The binder covers a patch of its target, a GNAT family N-acetyltransferase from Lactobacillales, made up mainly of one helix, the loop and strand that follow it, and a stretch near the N-terminus. Alanines and an isoleucine give the helix a nonpolar face, with acidic side chains close by.

Target sequence: MKTFKNYTQVDTEVLREIWNDILVDGVAFPGLDLYSSAAFEIKLAAYDQVDVLLVDDQIAGYYLIKANNEGRASHIANGTYAVNKAFRGQGLINDLVANSIETAKMHGFRGIQFNAVVVENKAAIHTYEKFGFEIVGTIPGGFQVKDGRYVDMHIMYLDLTKTNP

The starting design is a three-helix minibinder of 65 residues: DDEASEDELERLLRQLRRAENSDDANSAAGQAAIRRLRRKMRAFIRRNGEEEAVRLLERLRRRRQ

The two are predicted to dock like this:
């Protein structure tokens, strides 16, 4: 059974482990340094919303929503999705993206922007396009993967002012 | 000033944890309280900077050992 709940402080360590696993993979998240417990708690506290996906009462993944930029550009959200490696391959990214779109609308965002979608991540791109995200730009060599190669990354965007439930 | 900021962070974290652990946390009123406290926490982090907020939290954790 899949359910969403708000992040609470007791979830921090599991969410940190999931995030750090993805950083170790070195192919999707751009950060180089693993998060300590304190640094991750502060990171999560800075977001407008963090929602946790439970599958049979286990943390299977989560998403984070914040303004992508400040001030005059703060009406566009940035979304980040993390799936627990034990739950990968079950299509849970679909649940995370779908719920995050509703959350972004609830917060009054006019759009959602992804800044660094590695072009080799075909599955994620396919999922995002299914939800109506479009590639609006490509940065050549914008992401260095763990093996040292510089690969292209997409900027993707969903216009929430034109989407219907 | 470090001490004042540390005290503010401590109060915010305590209030947020209490709101999250409350029996009515899932109610409309409970969720509104949690959202208000998260907004205060974001403002604190914005004023102090993320690195400083981490340093303050680390100090608070050592104090509680």
């Amino acid at each position: 059974m899949k359910t969403f709940k708000n992040y609470t402080q007791v979830d921090t360590e599991v969410l940190r482990e999931i995030w750090n696993d993805i950083l170790v993979d070195g192919v999707a998240f751009p950060g180089l340094d693993l998060y300590s417990s304190a640094a991750f708690e502060i990171k999560l506290a800075a977001y407008d919303q963090v929602d946790v996906l439970l599958v049979d009462d286990q943390i299977a993944g989560y998403y984070l929503i914040k303004a992508n930029n400040e001030g005059r550009a703060s009406h566009i959200a940035n979304g980040t999705y993390a799936v627990n490696k034990a739950f990968r391959g079950q299509g849970l990214i679909n649940d995370l993206v779908a719920n995050s779109i509703e959350t972004a609308k609830m917060h009054g965002f006019r759009g959602i922007q992804f800044n660094a979608v590695v072009v080799e991540n075909k599955a994620a791109i396919h999922t995002y396009e299914k939800f109506g995200f479009e590639i609006v730009g490509t940065i050549p060599g914008g992401f260095q993967v763990k093996d040292g190669r510089y690969v292209d990354m997409h900027i993707m965007y969903l216009d929430l002012t034109k989407t219907n439930p | 000033d470090d001490e004042a900021s540390e005290d503010e962070l401590e109060r915010l974290l305590r209030q947020l944890r209490r709101a999250e652990n409350s029996d009515d946390a899932n109610s409309a009123a409970g969720q509104a309280a949690i959202r208000r406290l998260r907004r205060k926490m974001r403002a604190f982090i914005r004023r102090n900077g993320e690195e400083e907020a981490v340093r303050l939290l680390e100090r608070l954790r050592r104090r509680r050992q």

Every structure and every shift in binding here comes from computation, not measurement. Each round makes changes to the binder and is compared with the baseline, the best design so far.

## Round 1

Q: Binder Glu20 contacts target Thr8 and the Gln9 backbone, Glu50 grazes target Ile42 and Lys43, and Ala53 rests on target Ile42. What do Glu20Leu, Glu50Phe and Ala53Ile do?

A: They bring a predicted gain and become the baseline. Leu20 lies against target Tyr7, Phe50 covers target Ala39, Ile42 and Lys43, and Ile53 stays on target Ile42. Burying more nonpolar surface probably helps, though no single change can be credited.

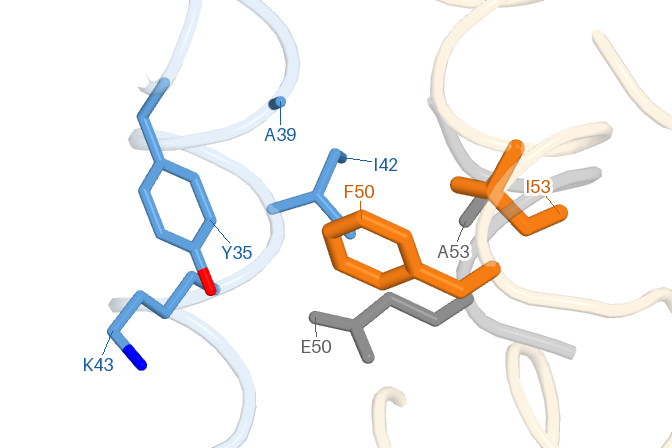
Glu50Phe and Ala53Ile beside target Ala39, Ile42 and Lys43, with old side chains gray, new ones orange and target residues blue. Only one of the repeated predictions is pictured each time, with dashes for its possible hydrogen bonds; only those that persist from model to model count as bonds in the text.

## Round 2

Q: Binder Leu20 touches target Tyr7, Arg38 hydrogen-bonds to the backbone of target Leu44 and Tyr47, and Leu57 meets target Ala38, Glu41 and Ile42. How do Leu20Tyr, Arg38Glu and Leu57Ile fare?

A: The variant is far inferior by the score and is dropped. It has no reliable pose from which to read contacts. One plausible cause is that glutamate cannot donate arginine's hydrogen bonds and would sit near acidic target Asp48.

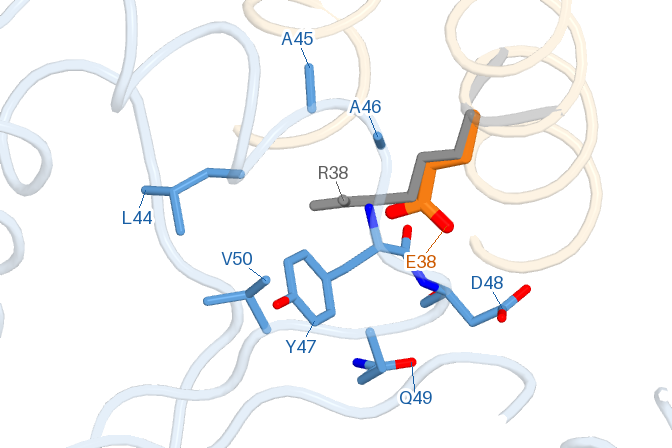
Arg38Glu, overlaid on the baseline pose, near target Leu44, Tyr47 and Asp48.

## Round 3

Q: Binder Leu13 skims target Glu41, Ile42 and Ala45, Asn21 touches target Thr8, and Glu58 touches target Ala38. What follows from Leu13Lys, Asn21Ser and Glu58Ile?

A: A large predicted loss follows, so the baseline stands. The binder cannot be placed with confidence. Lys13 may push a charge into a mostly nonpolar seam, although the other changes could contribute.

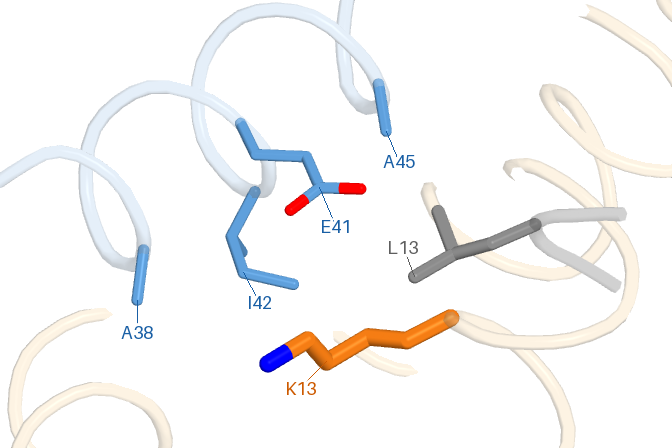
Leu13Lys beside target Glu41, Ile42 and Ala45.

## Round 4

Q: Target Ile42 is brushed by binder Leu9 and contacted by Ile45 and Val54, which also covers target Ala38 and Ala39. What about Leu9Tyr, Ile45Val and Val54Gln?

A: This set is computed to be strongly unfavorable and is discarded. No dependable pose emerges, but a longer, polar glutamine seems poorly suited to valine's nonpolar spot.

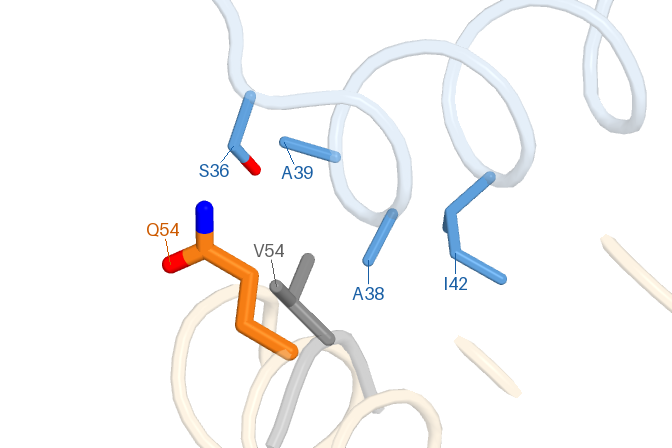
Val54Gln, overlaid on the baseline pose, near target Ala38, Ala39 and Ile42.

## Round 5

Q: Binder Phe50 covers target Ala39, Ile42 and Lys43, while Leu57 meets target Ala38, Glu41 and Ile42. What happens with Phe50Trp and Leu57Phe?

A: The predicted loss is large, and neither is kept. The pose is uncertain. Both side chains grow, so they may crowd the target helix.

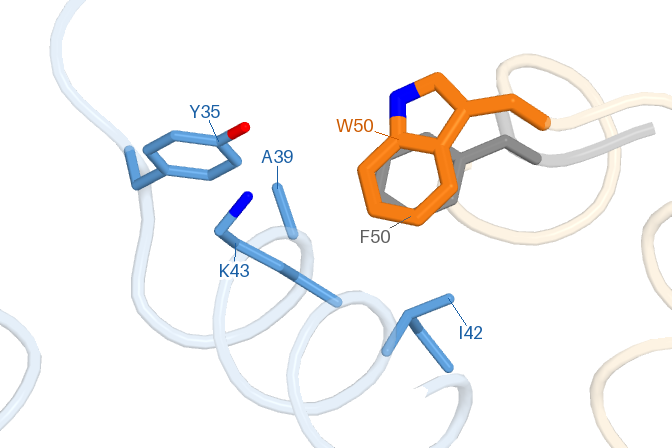
Phe50Trp beside target Tyr35, Ala39, Ile42 and Lys43.

## Round 6

Q: Binder Arg17 hydrogen-bonds to target Gln9 and forms a salt bridge with target Glu41, and Met41 rests on target Ala45. How do Arg17Tyr and Met41Val compare?

A: The pair is superior by the score and carries forward. Tyr17 lies against target Tyr7, Gln9 and Glu41 and hydrogen-bonds to that glutamate, while Val41 keeps the contact with target Ala45. A ring offering both packing and a hydroxyl may outweigh the lost salt bridge, but its effect is not isolated.

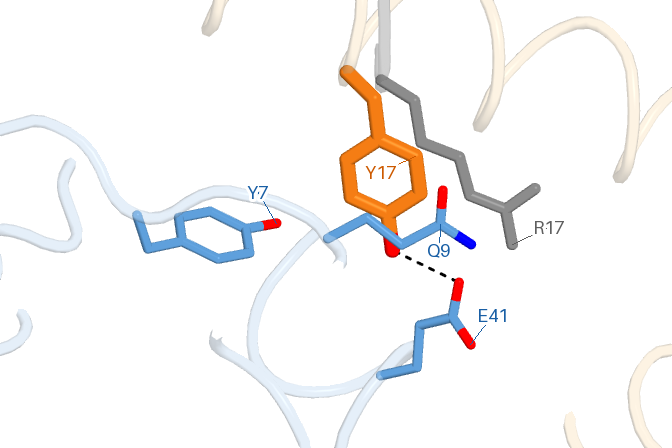
Arg17Tyr beside target Tyr7, Gln9 and Glu41.

## Round 7

Q: Binder Gly30 has no lasting target contact, Ile45 touches target Ile42, and Leu57 meets target Ala38, Glu41 and Ile42. What comes of Gly30Thr, Ile45Val and Leu57Asn?

A: They are computed to be about neutral and are not adopted. Asn57 hydrogen-bonds to target Glu41 and the Ala38 backbone, Val45 hardly reaches target Ile42, and Thr30 finds no steady partner. New hydrogen bonds may offset looser packing.

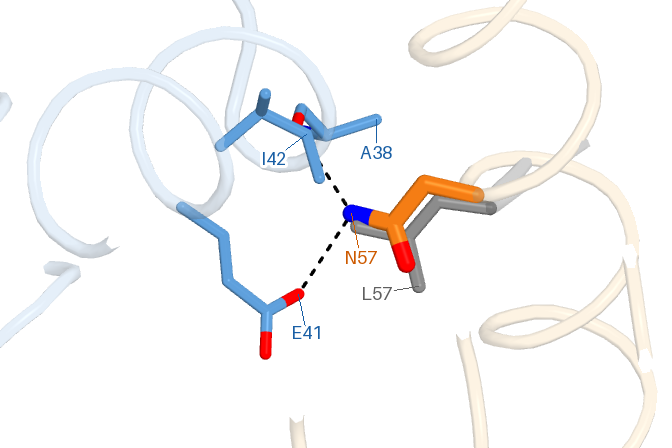
Leu57Asn beside target Ala38, Glu41 and Ile42.

## Round 8

Q: Binder Tyr17 spans target Tyr7, Gln9 and Glu41, while Ile45 and Leu57 both touch target Ile42. What do Tyr17His, Ile45Val and Leu57Asn yield?

A: The variant is roughly level by the score, leaving the baseline in place. Val45 and Asn57 behave as before. His17 loses target Tyr7 but still touches Gln9 and hydrogen-bonds to Glu41, suggesting that a smaller polar ring does much of tyrosine's job.

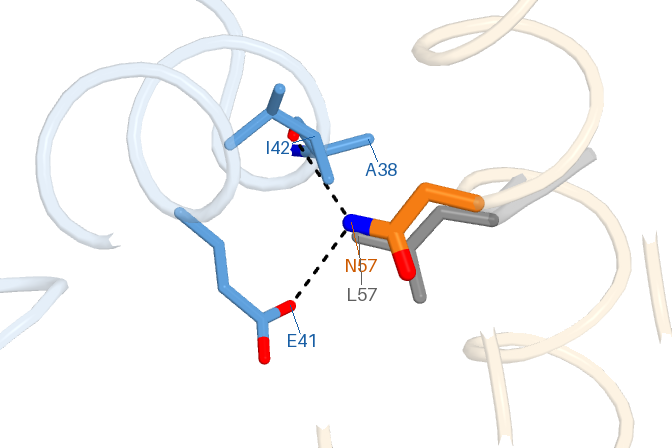
Leu57Asn with target Ala38, Glu41 and Ile42.

## Round 9

Q: Binder Gln31 grazes target Gln49, and Glu58 rests on target Ala38. What is the effect of Gln31Phe and Glu58Tyr?

A: There is no clear predicted gain or loss, and neither is kept. Phe31 reaches target Met106 and His107, while Tyr58 only skims target Ala38. These shifts may cancel, or both positions may matter little.

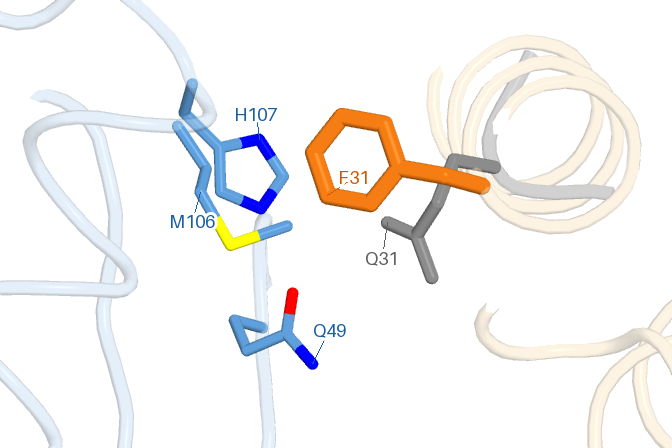
Gln31Phe beside target Gln49, Met106 and His107.

## Round 10

Q: Binder Leu13 lightly touches target Glu41, Ile42 and Ala45, and Leu20 lies on target Asn6 and Tyr7. How do Leu13Arg and Leu20Glu fare?

A: They are computed to be highly unfavorable and are dropped. Arg13 forms a salt bridge with target Glu41 and Glu20 shifts to target Thr8, while binder Tyr17 loses its hold on target Tyr7 and Glu41. The new salt bridge apparently fails to repay the disrupted packing.

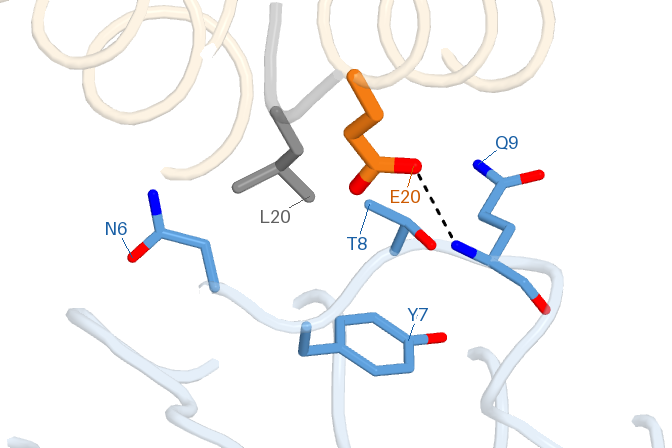
Leu20Glu beside target Asn6, Tyr7, Thr8 and Gln9.

## Round 11

Q: Binder Arg35 brushes target His107, Ile53 touches target Ile42, and Leu57 meets target Ala38, Glu41 and Ile42. What follows from Arg35Leu, Ile53Ala and Leu57Asn?

A: The set is computed to be favorable and becomes the baseline. Leu35 settles against target Asp48 and His107, Ala53 scarcely reaches target Ile42, and Asn57 again hydrogen-bonds to target Glu41 and the Ala38 backbone. Those bonds may pay off now that binder Ile45 is retained, but Leu35 or Ala53 could also be responsible.

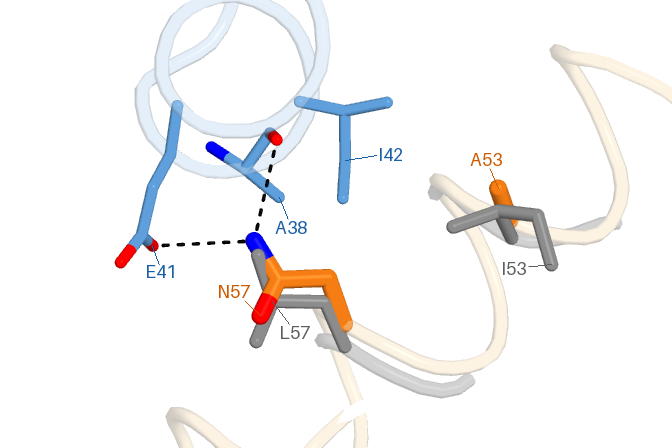
Leu57Asn and Ile53Ala beside target Ala38, Glu41 and Ile42.

## Round 12

Q: Binder Leu9 contacts target Ile42, Gln31 skims target Asn6, Gln49 and Met106, and Glu58 touches target Ala38. What about Leu9Val, Gln31Ser and Glu58Asp?

A: By the score it is a near tie, so the baseline holds. Val9 loosens from target Ile42 as binder Ala53 closes in, Ser31 has no stable contact, and Asp58 stays on target Ala38. These positions seem to tolerate shorter side chains.

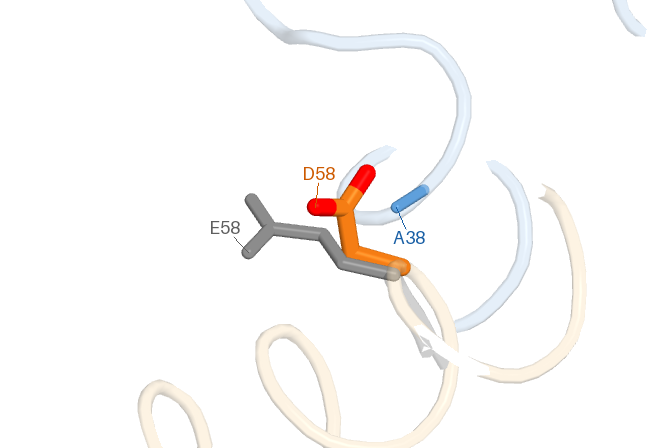
Glu58Asp beside target Ala38.

## Round 13

Q: Binder Leu16 rests on target Ala45, while Arg42 hydrogen-bonds to the target Ala46 backbone and pairs with target Asp48. What do Leu16Ser and Arg42Ile do?

A: The result is inferior by the score and is set aside. Ser16 has no steady contact, and the new isoleucine touches target Ala46 without the hydrogen bond or salt bridge. Lost packing, lost polar bonds or both could explain it.

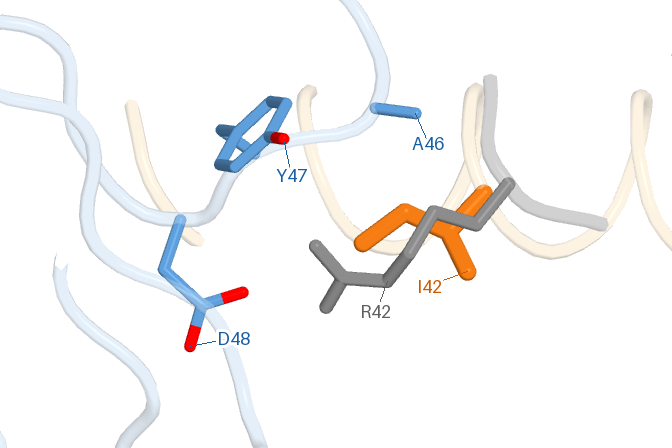
Arg42Ile beside target Ala46, Tyr47 and Asp48.

## Round 14

Q: Binder Tyr17 and Asn57 both hydrogen-bond to target Glu41, and Asn21 touches target Thr8. What happens with Tyr17Glu, Asn21Pro and Asn57Asp?

A: They produce a large predicted loss and are discarded. Glu17 keeps only target Gln9, Pro21 grazes target Thr8, and Asp57 puts a negative charge beside target Glu41. Repulsion in place of hydrogen bonding is a likely cause, and proline may also strain the binder's first helix.

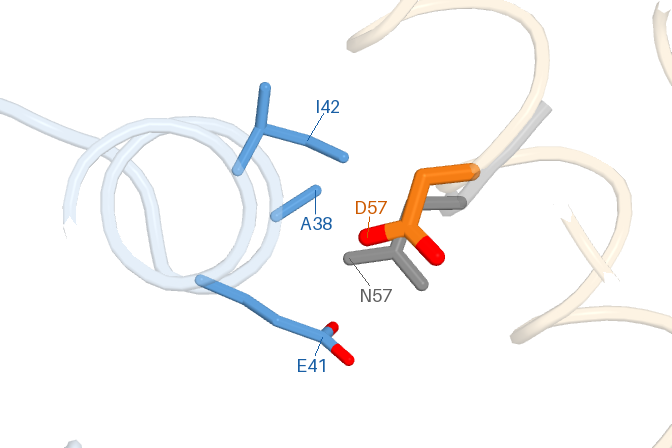
Asn57Asp beside target Ala38, Glu41 and Ile42.

## Round 15

Q: Binder Ile45 sits against target Ile42, which Ala53 only brushes. How do Ile45Arg and Ala53Val compare?

A: They are far inferior by the score and are not kept. No trustworthy pose is available. Since earlier baselines accommodate isoleucine at binder position 53, the likelier problem is arginine's charge against a nonpolar surface.

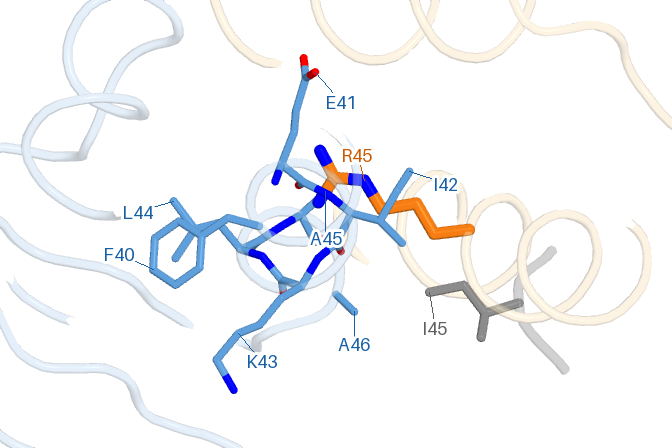
Ile45Arg, overlaid on the baseline pose, near target Ile42, Ala45 and Ala46.

## Round 16

Q: Binder Leu20 lies on target Asn6 and Tyr7, while binder Ala25 and Ile34 just reach that asparagine. What comes of Leu20Met, Ala25Arg and Ile34Met?

A: The computed effect is about neutral, and the baseline remains. Met20 contacts target Tyr7 and Thr8, Arg25 has no steady partner, and Met34 grazes target Asn6. Methionine appears to preserve leucine's nonpolar role.

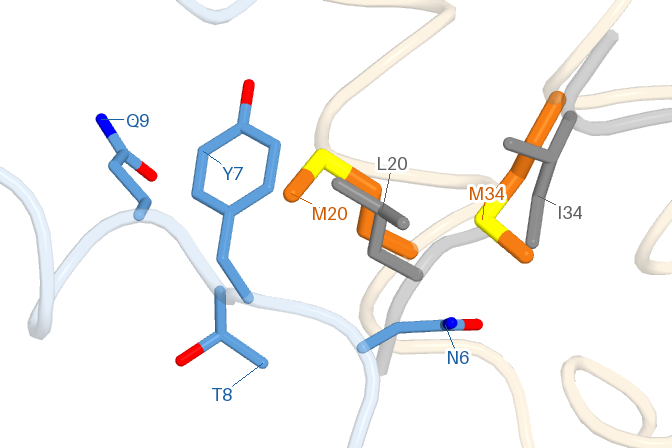
Leu20Met and Ile34Met beside target Asn6, Tyr7 and Thr8.

## What the target wants

The best design comes from round 11 and is far superior to the start by the score, with a confidently predicted interface. It carries Arg17Tyr, Glu20Leu, Arg35Leu, Met41Val, Glu50Phe and Leu57Asn, with position 53 back at alanine.

Final sequence: DDEASEDELERLLRQLYRALNSDDANSAAGQAAILRLRRKVRAFIRRNGFEEAVRLNERLRRRRQ

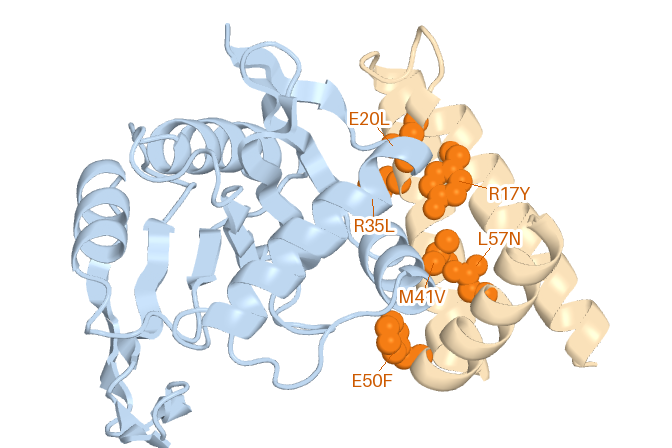
The final complex, with the target pale blue, the binder pale orange and side chains that differ from the start as orange spheres.

The predictions favor nonpolar cover for the target helix: binder Ile45, Phe50 and Val54 around target Ile42, and binder Leu16 and Val41 on target Ala45. Leucine or methionine at binder position 20 suits target Tyr7, and binder Leu35 extends the contact to target His107.

Near the target's acids, they favor hydrogen-bond donors. Binder Tyr17 and Asn57 bond to target Glu41, which also forms salt bridges with binder Arg61 and Arg64. Binder Arg38 and Arg42 hold the target backbone at the helix end, and Arg42 pairs with target Asp48. Binder positions 31 and 58 look more permissive.

Because the changes come in groups, individual blame is an inference. Still, the predictions favor avoiding acids at binder positions 17, 20, 38 and 57, charged or polar side chains at 13, 16, 45 and 54, and extra bulk at 50 and 57 together.